Designing a minibinder against a Micrococcales protein

A tryptophan in a loop is the most distinctive residue of this site, which also includes a largely hydrophobic helix and several arginines. The target is a pyridoxamine 5'-phosphate oxidase N-terminal domain-containing protein from Micrococcales, and its partner is a 74-residue minibinder.

Target sequence: MSDLLALGDVHFILLTTYRKNGEGVGTPVWVARDGDSLVVFTPSGTAKLKRLRHTSRVEVVECGRRGKVADGAVPVQATASIETDQGSVENVAALLKAKYGLEFRLFMAVESVASFVRRKPKAPRVAIRITAA

Starting binder: MIFKYISEYAELYIDKADDGDYYVNLYPYFGMGYDDFYYTFEFKKKSDAKALAKFLAALFKAELDDEDFDIIEE

Every structure and change in binding described here is computed, not measured. Each design is built from the best so far, called the working design, and compared with it. Substitutions are always in the binder.

1. Q: Does E63F damage the interface with the target? A: No, predicted binding improves greatly. The starting binder has no reliable placement, whereas F63, on the binder's helix, now rests against target R105 and L106. An aromatic ring probably covers the leucine and the arginine's aliphatic stem better than a carboxylate can. This becomes the working design.

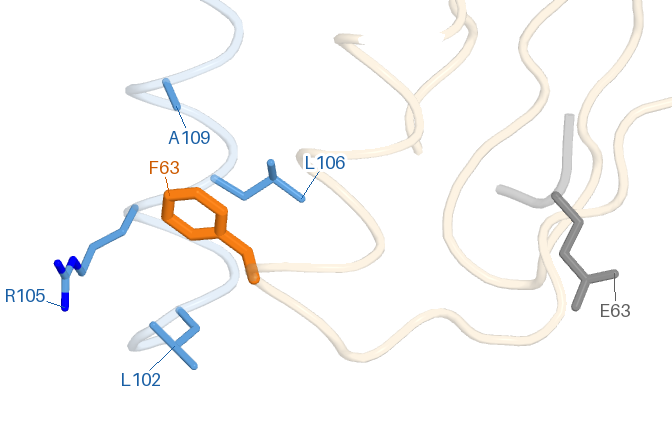
E63F near target L102, R105, L106 and A109, with the old binder laid onto the new pose, the old side chain gray, the new orange and target residues blue. Only one of the repeated predictions is pictured each time, with dashes for its possible hydrogen bonds; the text follows the consensus of the predictions, so the two can differ.

2. Q: Is binding impaired by G33N? A: Yes, it is predicted to weaken. Binder G33, in a loop, makes a backbone hydrogen bond to target K48, while asparagine only grazes target T42 and K48. The loop may need glycine's small size or backbone freedom to approach closely, and G33 stays.

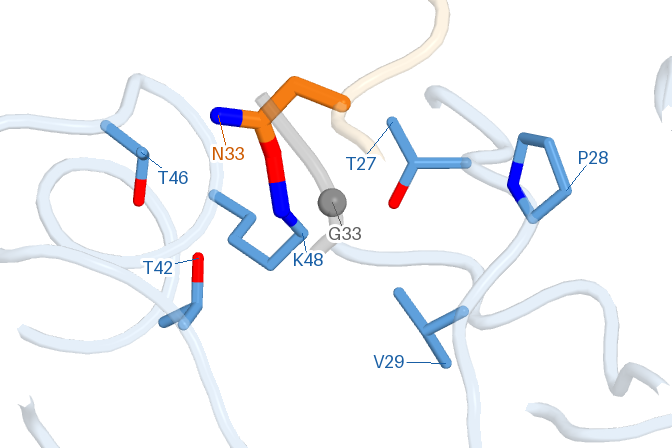
G33N beside target P28, T42, T46 and K48.

3. Q: Would S7T with E8D make this binder worse or better? A: Neither, by prediction. Strand position 7 skims target R66 as either serine or threonine, and loop position 8 keeps its backbone hydrogen bond to target R65. Neither contact seems to depend on the exact side chain. The pair is not adopted.

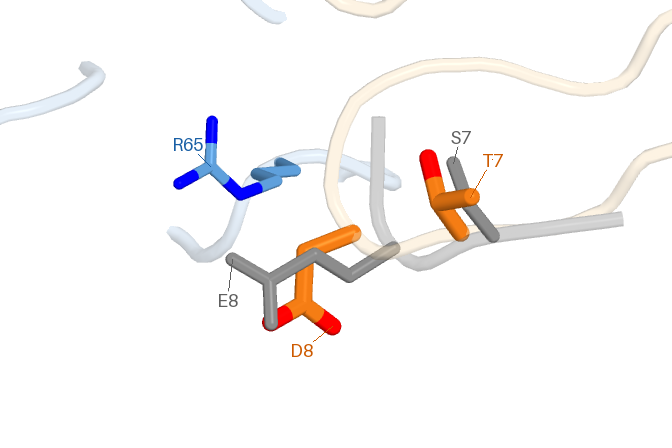
S7T and E8D beside target R65.

4. Q: Do L26V, F30W, G31Y and D35E together disrupt association? A: Yes, modelled association suffers severely, and the binder has no dependable pose. In the working design's loop, F30 lies against target W30, L106, F107 and V110, G31 hydrogen-bonds backbone to backbone with target W30, and D35 forms a salt bridge with target R51. Binder L26 hardly reaches target V110. Larger rings may crowd the loop, but no single substitution can be blamed.

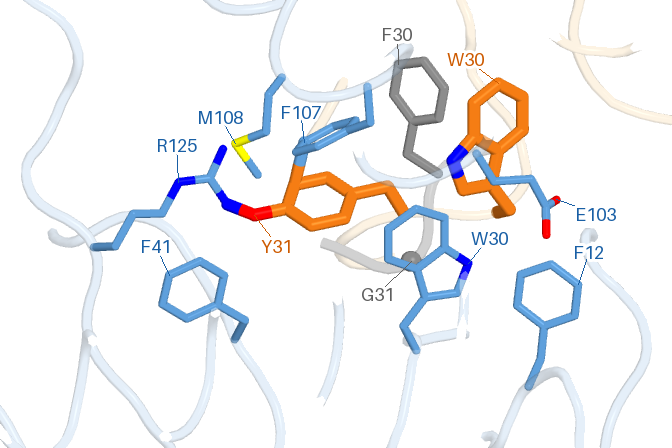
F30W and G31Y near target F12, W30, F41 and F107.

5. Q: How does a design with S7W, G31S, D35Y and F60V bind compared with the working design? A: Far more weakly, according to the prediction, and without a trustworthy placement. The substitutions alter the binder's light touch on target R66, its backbone partner for W30, its salt bridge to R51 and its helical packing against L106, respectively. Binder G31 and D35 are again involved, which is suggestive but isolates neither.

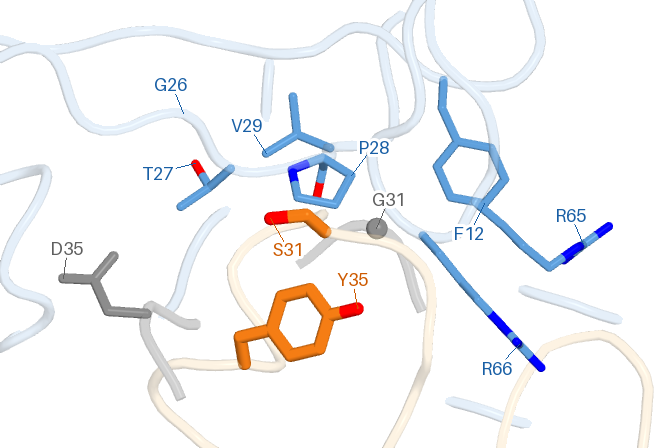
G31S and D35Y, laid onto the earlier design's pose, near target T27, P28, V29, R65 and R66.

6. Q: Does L59F weaken or strengthen the association? A: It greatly weakens the computed association. Binder L59 only brushes target L106, A109 and V113, and phenylalanine does pack against L106. However, binder F63 trades target R105 for L102, and binder Y39 loses its hydrogen bond to target E111. The ring may gain its contact by unsettling others, and leucine remains.

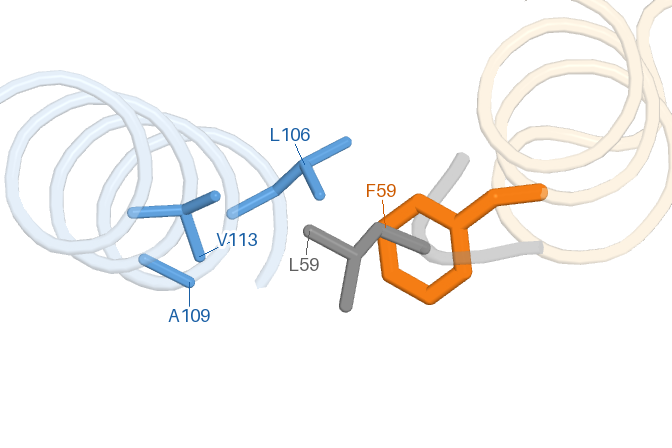
L59F facing target L106, A109 and V113.

7. Q: Does F30M with L64F damage the interface? A: Yes, binding is expected to suffer. Binder M30 keeps target W30, L106 and F107 but exchanges V110 for E103. On the binder's helix, F64 keeps target E103 and L106 but loses L102, while binder F55 and F63 let go of target V113 and R105, respectively. The helix may sit less well, though the two substitutions cannot be separated.

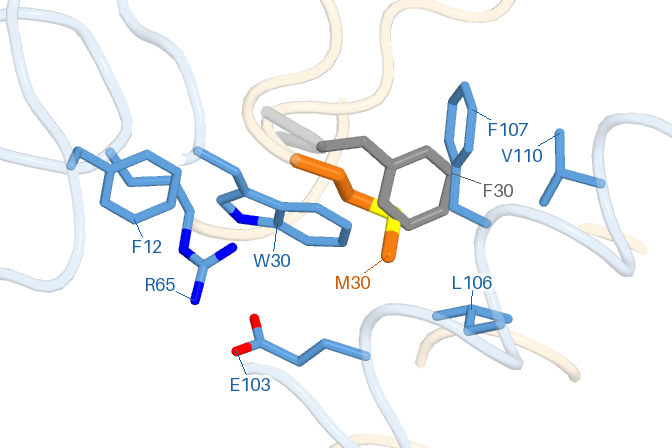
F30M among target W30, E103, L106, F107 and V110.

8. Q: Is binding impaired by G33D with L64P? A: Yes, predicted binding falls sharply. Binder D33 loses glycine's backbone hydrogen bond to target K48, and P64 gives up leucine's packing against target L102, E103 and L106. Proline lacks the amide hydrogen a helix uses, and replacing G33 is already costly in design 2, so both plausibly contribute.

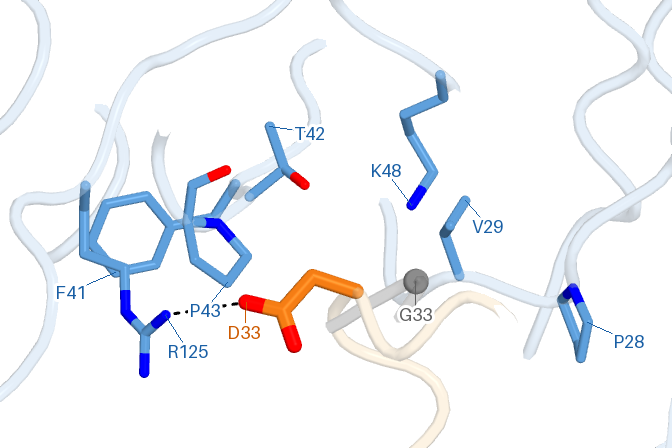
G33D near target P28, T42, P43 and K48.

9. Q: Would G33K, Y34N, F55Y and F63W make the binder worse or better? A: Much worse in the prediction, with no reliable pose. Beforehand, binder G33 hydrogen-bonds to target K48, Y34 meets target P43, F55 meets target V113, and F63 covers target R105 and L106. A lysine near target K48 could be repelled, but this combination cannot tell us whether position 63 tolerates tryptophan.

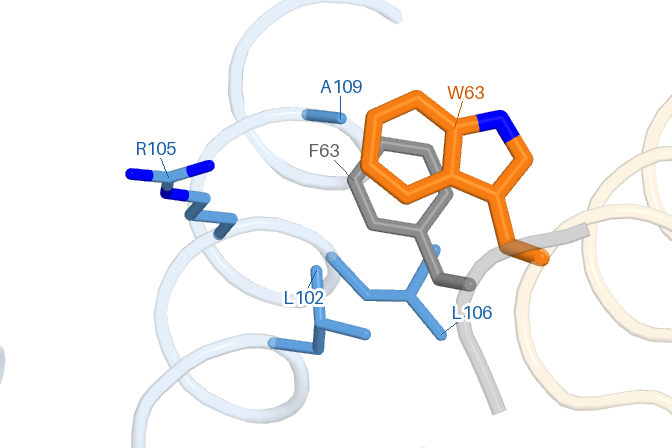
F63W near target L102, R105, L106 and A109.

10. Q: Does F30L with L64M disrupt association? A: No, modelled association improves, and both substitutions enter the working design. Binder L30 retains target W30, L106 and F107 without V110, and M64 retains target E103 and L106 without L102. Elsewhere, binder E8 swaps its backbone hydrogen bond to target R65 for a salt bridge, and binder L59 settles against target L106. A smaller leucine and a flexible methionine may let the surfaces fit more comfortably, but the credit belongs to the pair.

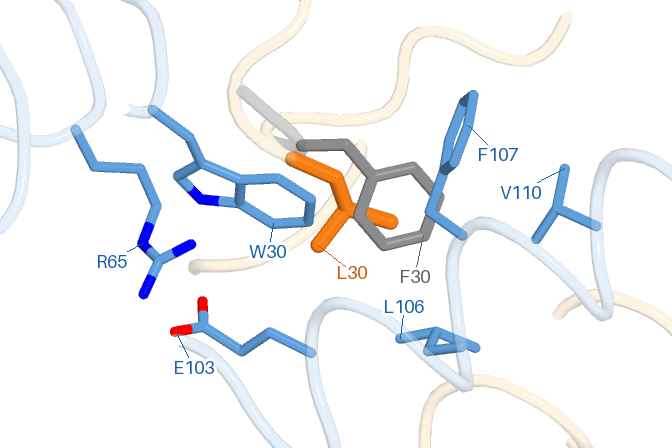
F30L among target W30, L106, F107 and V110.

11. Q: How does the design with G33E and D36L compare with the working design? A: It is predicted to bind far more weakly. Binder G33 now shares a backbone hydrogen bond with target P28, which glutamate loses. Binder D36, also in the loop, hydrogen-bonds to the backbone of target A47 and K48, touches A47 and pairs with the charge of K48. Leucine can offer none of those polar bonds and makes no lasting contact, so both losses probably matter.

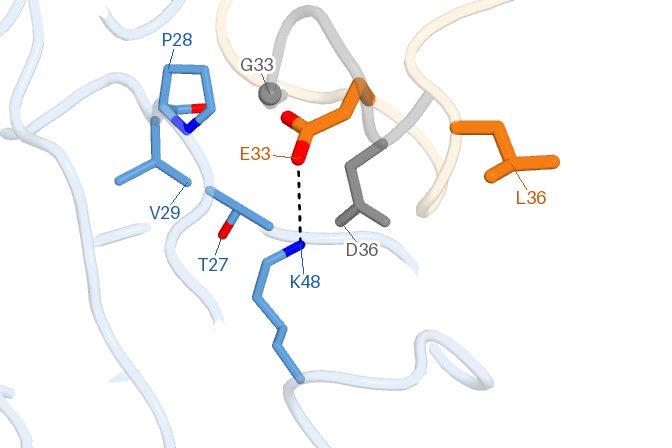
G33E and D36L near target T27, P28, V29 and K48, with the old binder laid onto the new pose.

12. Q: Does E8D with D36Y weaken or strengthen the association? A: It weakens the computed association. Binder D8 has a backbone hydrogen bond to target R65 in place of the salt bridge, and Y36 loses aspartate's hold on target A47 and K48. Suspicion falls on D36Y, since E8D is tolerated in design 3, although there it has no salt bridge to lose.

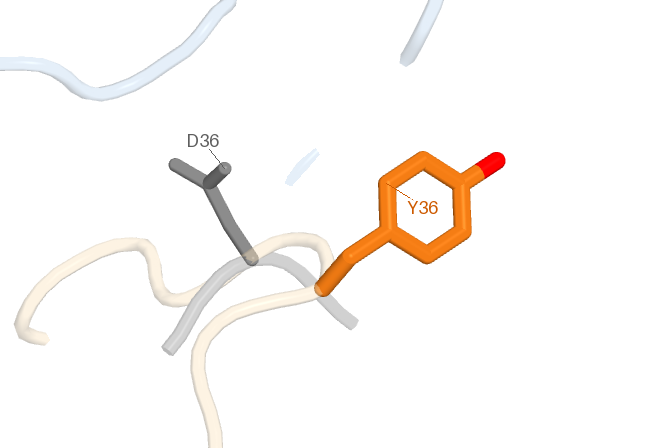
D36Y, with the old binder laid onto the new pose and no target residue close enough to draw.

13. Q: Does M32Q damage the interface? A: No, binding is expected to hold. Binder M32 nestles among target W30, F41, P43 and F107. Glutamine keeps only F107 of these, preserves the backbone hydrogen bond to target K48 and adds a hydrogen bond to target R125. The polar gain may offset the lost packing. The working design keeps methionine.

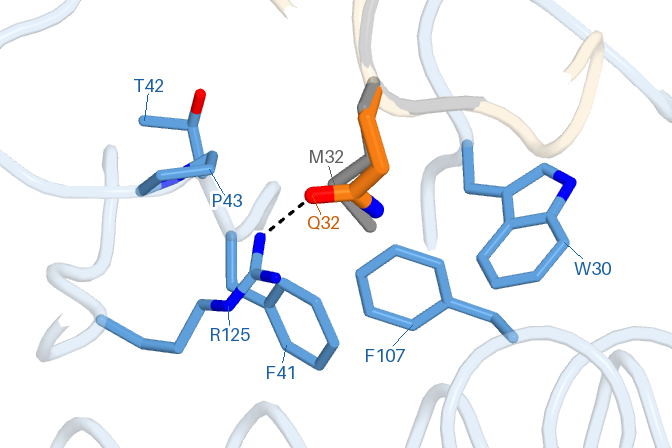
M32Q among target W30, F41, P43, F107 and R125.

14. Q: Is binding impaired by L30W with T40W? A: Yes, the predicted loss is large. The binder's new tryptophan at 30 keeps leucine's partners, reaches target V110 and adds a backbone hydrogen bond to target W30. Strand position 40 keeps its backbone bond to target R118. Yet binder E8 loses its salt bridge to target R65, and binder D36 and L59 lose packing against target A47 and L106. As in design 6, added bulk may disturb the fit elsewhere.

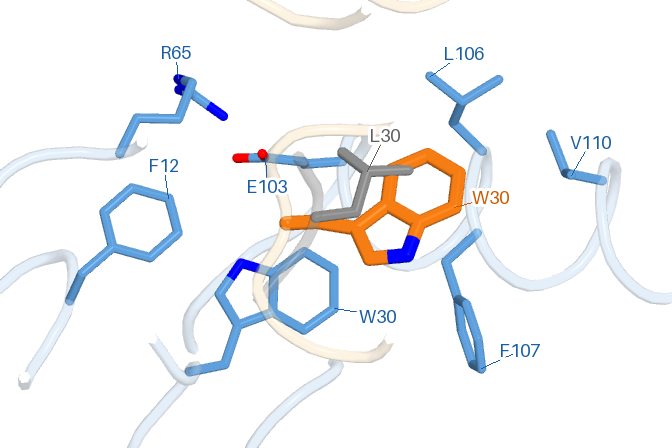
Binder L30W among target W30, L106, F107 and V110.

15. Q: Would M32I, G33N, F43G and F60D make the binder worse or better? A: Far worse, as modelled, and its placement becomes uncertain. Binder M32 and G33 normally engage the patch around target W30 and P28, F43 skims target V117, and F60 lies against target L106 and V110. Aspartate would put a charge against that hydrophobic surface, glycine may loosen a binder strand, and G33N is unfavorable alone in design 2. Their shares are unknown.

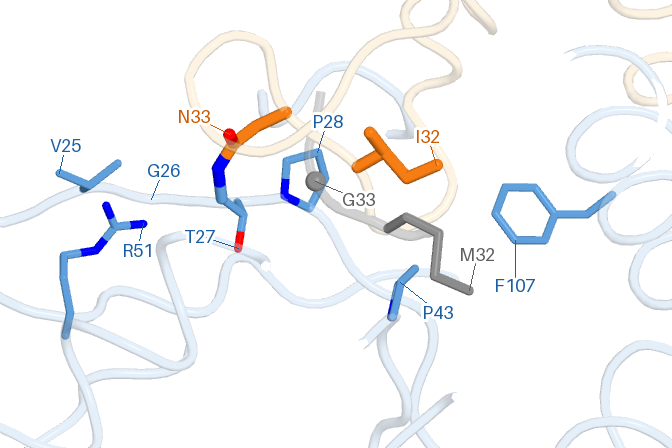
M32I and G33N near target T27, P28, P43 and F107.

16. Q: Does D36K disrupt association? A: Yes, predicted association weakens. Lysine keeps none of aspartate's contacts with target A47 and K48. New bonds from binder E11 to target R66, and from binder G33 to target T42 and K48, do not compensate. This lone substitution supports the inference that a carboxylate suits a spot offering backbone amides and a positive charge.

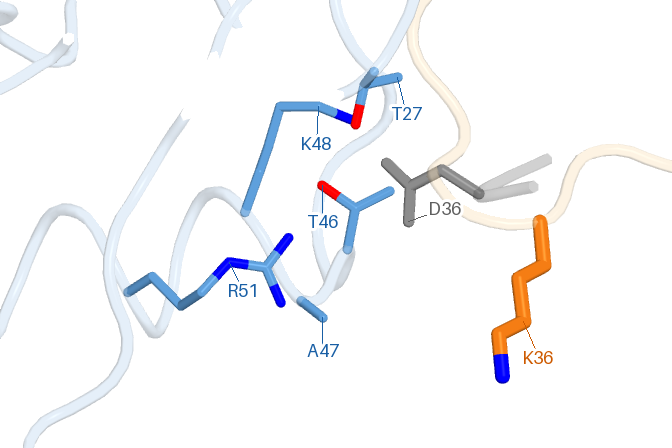
D36K near target T46, A47, K48 and R51.

17. Q: How does a design with I6K, I14V, M32Q and I72E bind compared with the working design? A: It is predicted to bind more tightly, and all four substitutions are kept. Binder Q32 again trades some packing for a hydrogen bond to target R125, and binder E11 gains a salt bridge to target R66. Strand positions 6, 14 and 72 have no persistent target contact before or after. Since M32Q alone is neutral, at least one of them presumably helps indirectly, but the contacts do not show how.

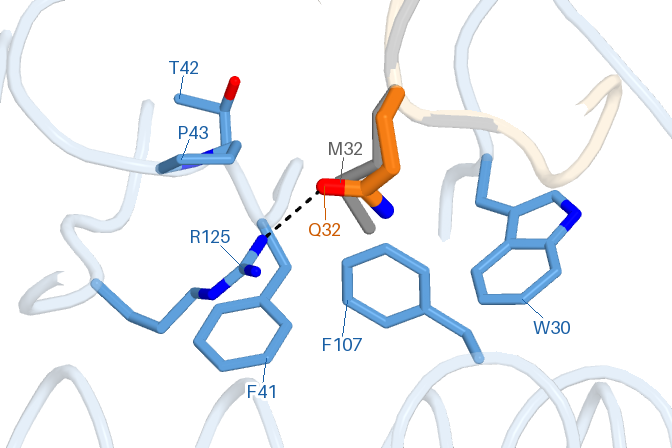
M32Q near target W30, F41, P43, F107 and R125.

Design 17 is the best overall, with far better predicted binding than the start and a confidently modelled interface. It carries I6K, I14V, F30L, M32Q, E63F, L64M and I72E.

Final binder: MIFKYKSEYAELYVDKADDGDYYVNLYPYLGQGYDDFYYTFEFKKKSDAKALAKFLAALFKAFMDDEDFDIEEE

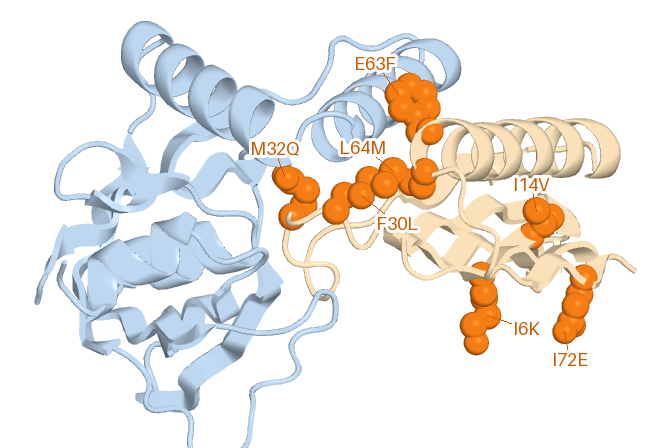
The final complex, with the target pale blue, the binder pale orange and side chains that differ from the start as orange spheres.

What, then, does this target want? The predictions favor hydrophobic cover along its helix from E103 to V117. Binder F63, against target R105, L106 and A109, has the clearest support. Binder L52, F55, L56, L59, F60 and M64 extend that surface, joined by Y39 and F41 from a strand.

In the binder's loop, the predictions favor leucine at 30, tested together with M64, and glycines at 31 and 33 for backbone bonds to target W30 and P28. Position 32 accepts methionine or glutamine. Acidic side chains meet the target's positive charges, most convincingly binder D36 at target K48 and R51, with binder E8 and E11 pairing with target R65 and R66.

The predictions disfavor replacing binder G33 or D36 and enlarging L59 to phenylalanine. Tryptophan at 30, aspartate at 60 and proline at 64 also look best avoided, although each appears only in combination.